Exploring an antibody interface with an XRE family regulator

The starting design is an antibody Fv that lays its third heavy-chain loop, CDR-H3, along a strand of the target, an XRE family transcriptional regulator. All structures and binding outcomes here are computed, and none has been measured.

Target sequence: MEKINNNLTSWDDHLDNKYGKQGTTTREKYEQEFEAFKIGVLIQEARKKQHLTQEQLAEKVGTTKNYISRIENNASDIRLSTLMRIISEGLGGHLKLSVDI

Starting design: VH: QVQLVQSGAEVKKPGSSVKVSCKASGGTLYFYRISWVRQAPGQGLEWMGWILPLRDRTNYAQKFQGRVIITADESSNTAYMELNSLKSEDTAVYYCAKGRGVYYIEFPGDQDPIRPIWGQGTMVTVSS VL: DIVLTQTPLSLPVSLGDQASISCRSSQSVLNSDGNTDLHWYLQKPGQSPKLLIYKVSNRFSGVPDRFSGSGSGTDFTLKISRVEAEDLGVYFCSQKGRGARLTFGAGTKLELK

Binder residues are marked HC (heavy chain) or LC (light chain), and unmarked residues are the target's. Numbering runs sequentially along each chain.

HC V102, HC Y104 and HC E106 form backbone hydrogen bonds with S98, K96 and H94. Between them, HC Y103 rests against Y30, F34, F37 and L97, and HC I105 against L42, I87 and G93. Salt bridges join HC E106 to K96, HC D110 to K49, HC R55 to E33, and both HC R33 and LC K96 to D100. Each mutant is made from, and compared with, the best design so far, called the template.

Is there any binding benefit from HC Y103L?

Prediction: Yes, a benefit. The tyrosine reaches toward the aromatic Y30, F34 and F37, whereas leucine settles among L42 on a helix and L95 and L97 on the strand. A compact, nonpolar side chain probably fits this leucine-rich site better. The binder repositions, gaining hydrogen bonds from HC T28 to E45 and losing the HC R33 and HC R55 salt bridges. This mutant becomes the template.

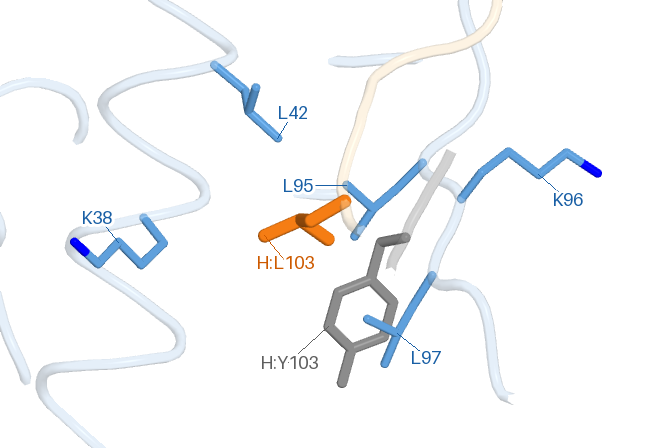
HC Y103L near L42, L95 and L97, with the old binder laid onto the new pose; in close-ups, the old side chain is gray, the new one orange and target residues blue. Here and below, any dashes link polar atoms that lie close in one sampled model; the text counts only contacts that most of the models share.

What is the expected outcome of HC F107N?

Prediction: Binding is likely much impaired. This CDR-H3 phenylalanine covers A46, L91, G92 and G93, while asparagine only grazes the area. The patch is largely nonpolar and presumably offers an amide little in return for shedding its water.

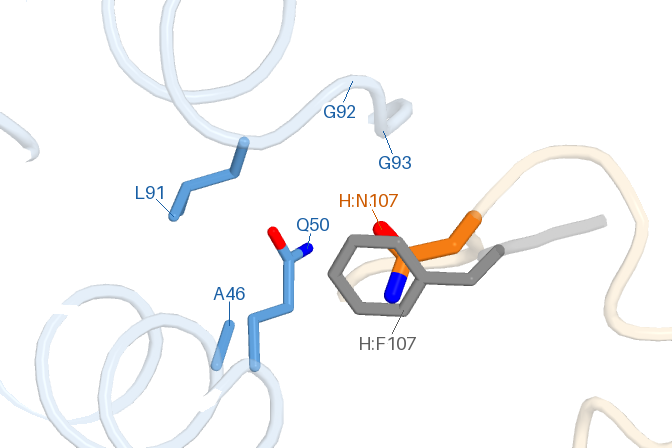
HC F107N beside A46, Q50, L91, G92 and G93.

Does the mutant with HC L52Y and HC L103R bind more tightly?

Prediction: No, binding is far weaker. The template's leucines touch I101 (from CDR-H2) and the L42, L95 and L97 cluster, but the mutant cannot be placed reliably. Burying arginine's charge among leucines is a plausible cause, although the tyrosine may contribute.

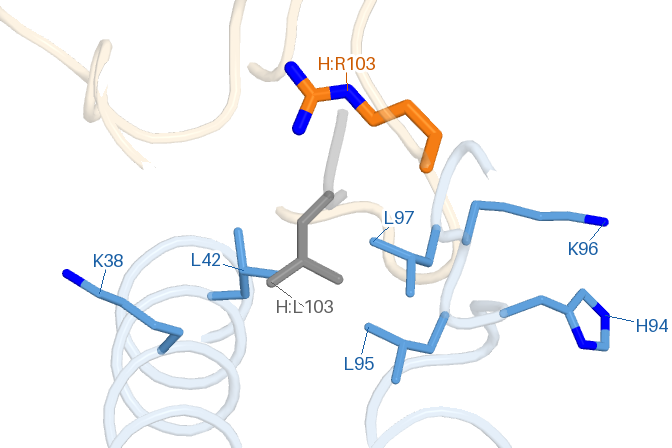
HC L103R near L42, L95 and L97, with the mutant laid onto the earlier pose.

Do LC V29L and LC G99Y render the binder less effective?

Prediction: No, more effective. Neither position, in CDR-L1 and CDR-L3 respectively, holds a steady target contact before or after, so the contacts do not explain the gain. Both replacements enter the template.

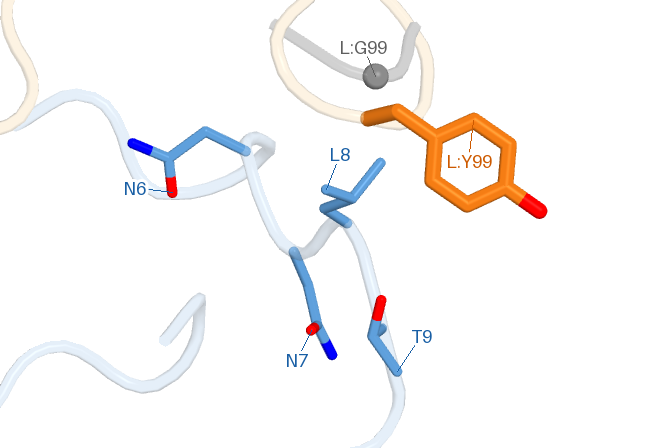
LC G99Y with N6, N7, L8 and T9.

Does the reversal LC Y99G bring any benefit?

Prediction: None; it is a liability. Glycine only brushes I101, and the binder sits differently. This isolates the tyrosine as useful despite its lack of steady contact, perhaps because it restrains a loop that glycine leaves flexible.

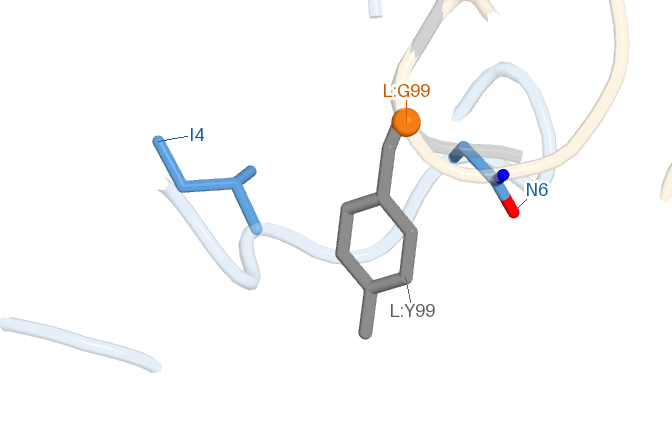
LC Y99G with I4 and N6, the old binder laid onto the new pose.

How are HC R100Y and LC N31G expected to affect binding?

Prediction: It is likely impaired. These CDR-H3 and CDR-L1 positions have no lasting target contact in either form. The binder moves and HC T28 alters its hold on E45, but no clear cause emerges, and neither replacement can be singled out.

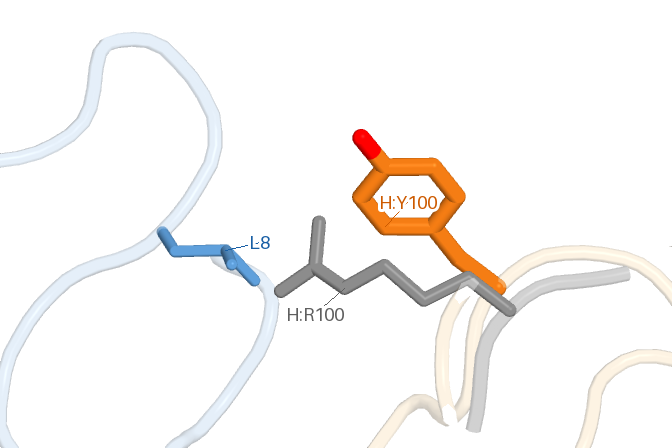
HC R100Y with L8, the old binder laid onto the new pose.

Is binding tighter with HC F107I and HC Q111E?

Prediction: Yes, it is tighter. Isoleucine touches the patch from A46 to G93 more lightly than phenylalanine does but, unlike asparagine, keeps it nonpolar. HC 111 stays clear of the target, while neighboring HC D112 gains a salt bridge with K49. Extra negative charge near that lysine may help, though the credit cannot be divided. The template takes both replacements.

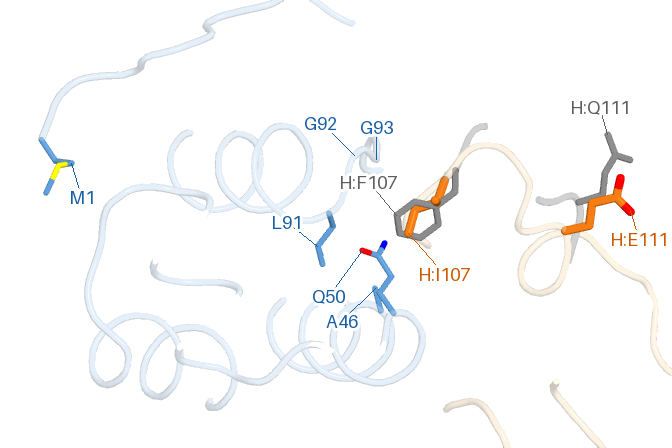
HC F107I and HC Q111E with A46, Q50, L91, G92 and G93.

Does HC V102P make the binder less effective?

Prediction: Yes, less effective. Proline retains valine's backbone hydrogen bond with S98 and its contact with I101. Elsewhere, hydrogen bonds from HC T28 to E45 and from HC R33 to the D100 backbone disappear. The rigid ring may subtly change how the loops sit.

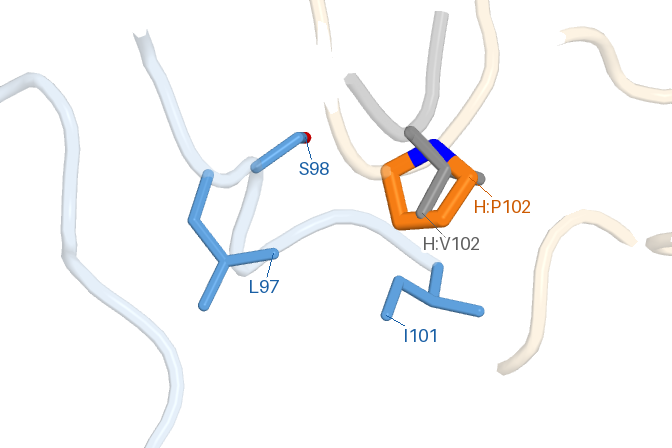
HC V102P beside L97, S98 and I101.

Is anything gained from HC L103Y in the present template?

Prediction: No, it is a severe liability. Leucine now nestles among W11, F37, L42, L95 and L97, and tyrosine keeps only L97. HC I105 also loses touch with G93. The larger, hydroxyl-tipped ring seems a poor fit for this pocket, consistent with the first mutant.

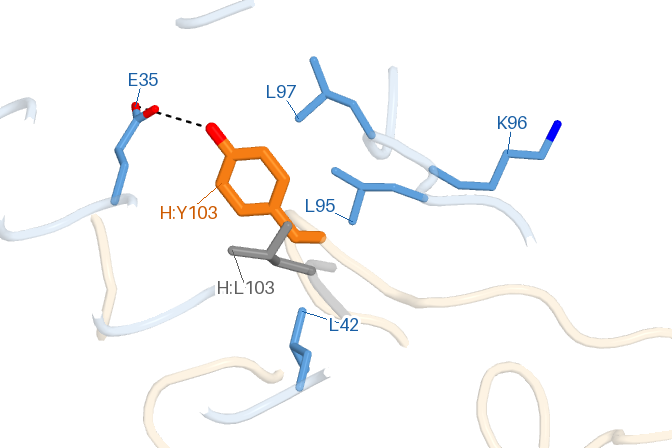
HC L103Y near L42, L95 and L97, the old binder laid onto the new pose.

What outcome is expected from HC L54E with HC L103A?

Prediction: Binding is likely much impaired. In CDR-H2, glutamate trades leucine's contact with F37 for a salt bridge with K38, but also approaches the like-charged E35. Alanine scarcely reaches the pocket that leucine fills. Lost nonpolar contact at either position, or the repulsion, could be responsible.

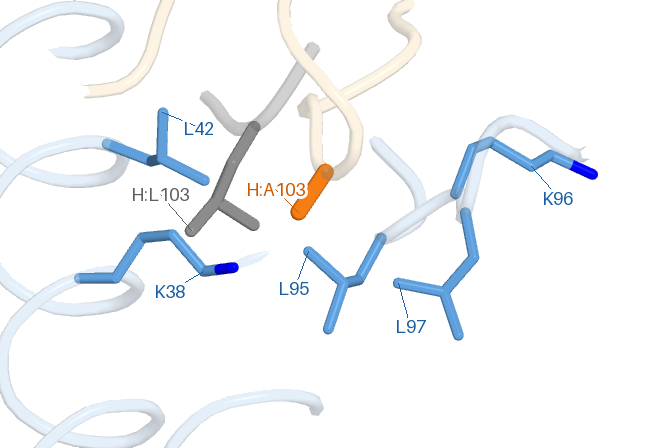
HC L103A near K38, L42, L95 and L97, the old binder laid onto the new pose.

Does the HC R55I mutant hold the target more tightly?

Prediction: No, binding is weaker. This CDR-H2 arginine lies against I101, while isoleucine only skims I101 and F37. Reach may matter more here than hydrophobicity.

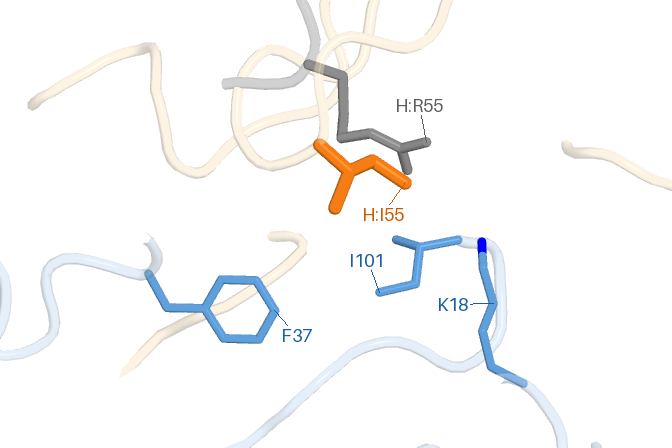
HC R55I with K18, F37 and I101.

Do HC Y104L and HC D110N reduce the binder's effectiveness?

Prediction: Yes, greatly. In the template, the tyrosine lies along K96 and bonds to its backbone, and the aspartate pairs with K49. The mutant has no dependable placement. It gives up both an aromatic face for one lysine and a countercharge for another, and either loss could matter.

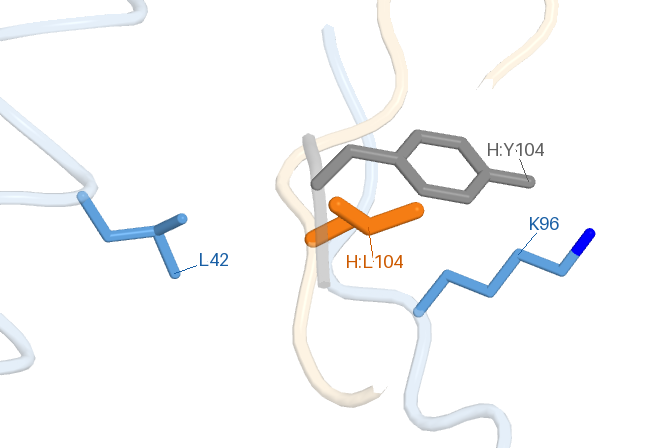
HC Y104L with L42 and K96.

Is there a benefit from HC V102E together with HC L103Y?

Prediction: None; the pair is a major liability. Glutamate preserves valine's contacts with S98 and I101, but tyrosine holds only W11 and L95 of the pocket, and the binder is displaced. HC L103Y alone already fares very poorly, so this says little about the glutamate.

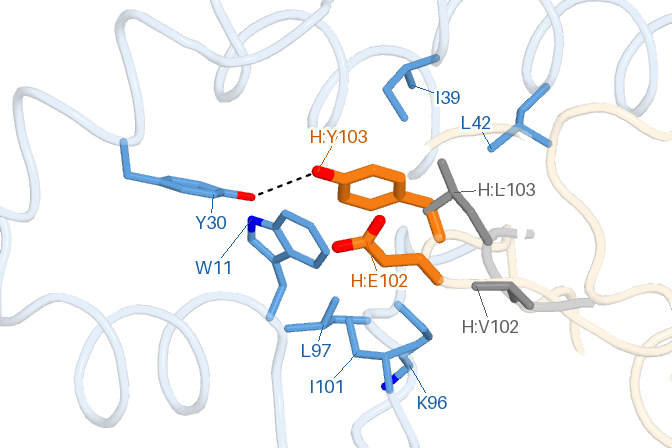
HC L103Y and HC V102E with W11, L42, L97 and I101.

How should HC Y30P and HC I105P affect binding?

Prediction: It is likely much impaired. The CDR-H1 tyrosine leans on K38, and the isoleucine fits against L42, I43, I87 and G93. With both prolines, no trustworthy complex emerges. Proline at HC 105 could distort the segment that pairs with the target strand, though its effect is not isolated.

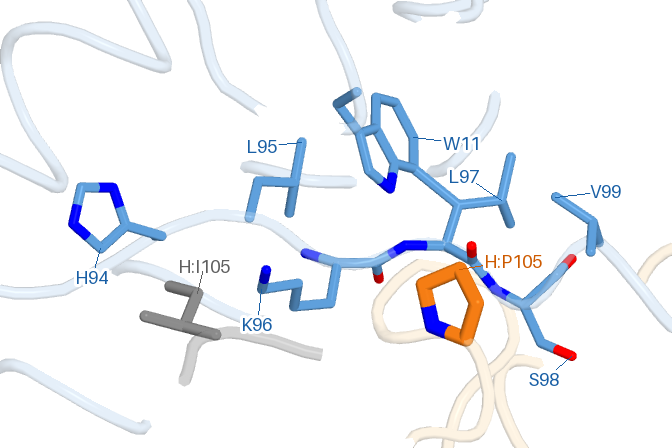
HC I105P along H94, L95, K96 and L97, with the mutant laid onto the earlier pose.

Do HC L52F and HC E106D give tighter binding?

Prediction: No, it is far weaker. Phenylalanine loses leucine's contact with I101. Aspartate keeps the backbone bond to H94 and still touches K96, but the salt bridge is gone, probably because its side chain is one carbon shorter. Both losses may count.

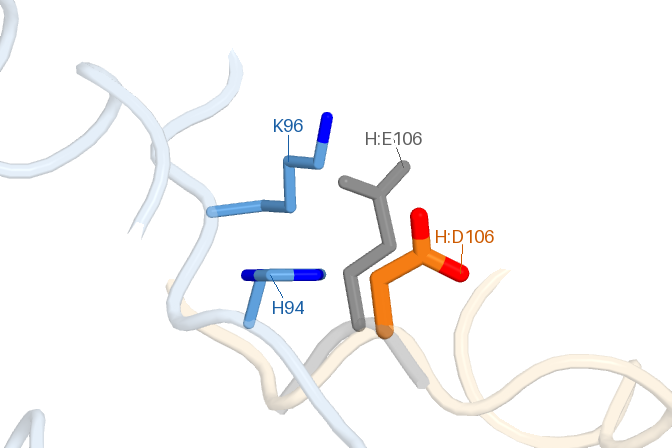
HC E106D beside H94 and K96.

Does HC R57T leave the binder less effective?

Prediction: No, about equally effective. This CDR-H2 arginine only brushes I101 and threonine has no steady contact, so little seems at stake, even though the binder repositions. The template is unchanged.

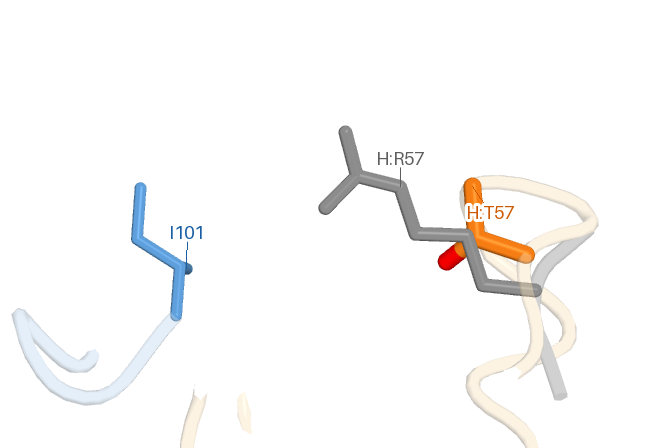
HC R57T with I101.

The best design overall carries HC Y103L, HC F107I, HC Q111E, LC V29L and LC G99Y. It is predicted to bind far better than the start, with a confidently modelled interface.

Final design: VH: QVQLVQSGAEVKKPGSSVKVSCKASGGTLYFYRISWVRQAPGQGLEWMGWILPLRDRTNYAQKFQGRVIITADESSNTAYMELNSLKSEDTAVYYCAKGRGVLYIEIPGDEDPIRPIWGQGTMVTVSS VL: DIVLTQTPLSLPVSLGDQASISCRSSQSLLNSDGNTDLHWYLQKPGQSPKLLIYKVSNRFSGVPDRFSGSGSGTDFTLKISRVEAEDLGVYFCSQKGRYARLTFGAGTKLELK

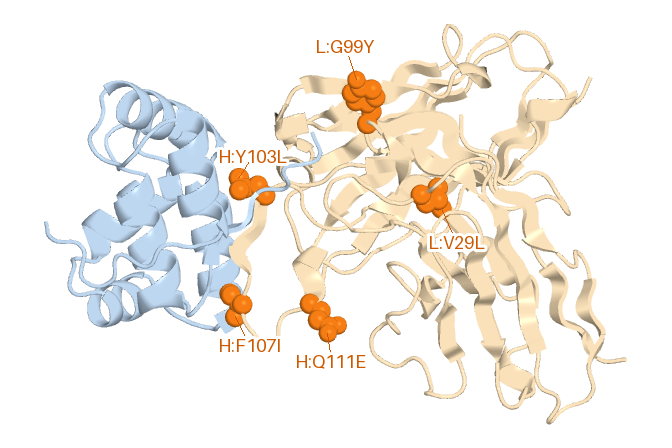
The final complex, with the target pale blue, the binder pale orange and side chains that differ from the start as orange spheres.

For this target, the predictions favor a CDR-H3 that pairs its backbone with H94, K96 and S98 and presents aliphatic side chains to the adjoining nonpolar surface. The clearest preference is leucine at HC 103, among W11, F37, L42, L95 and L97. The best design has isoleucine at HC 105 against L42, I43 and I87, and a nonpolar residue at HC 107. Acids at HC 106, HC 110 and HC 112 meet K96 and K49, with HC Y104 alongside K96. Around this core, HC L54 covers F37, HC L52 and HC R55 touch I101, and LC Y99 helps without steady contact.

The predictions disfavor tyrosine at HC 103, asparagine at HC 107, proline at HC 102, isoleucine at HC 55 and glycine at LC 99. On the weaker evidence of paired replacements, they also argue against arginine or alanine at HC 103, aromatics at HC 52, proline at HC 105, and shortening or neutralizing the acids that reach the target's lysines.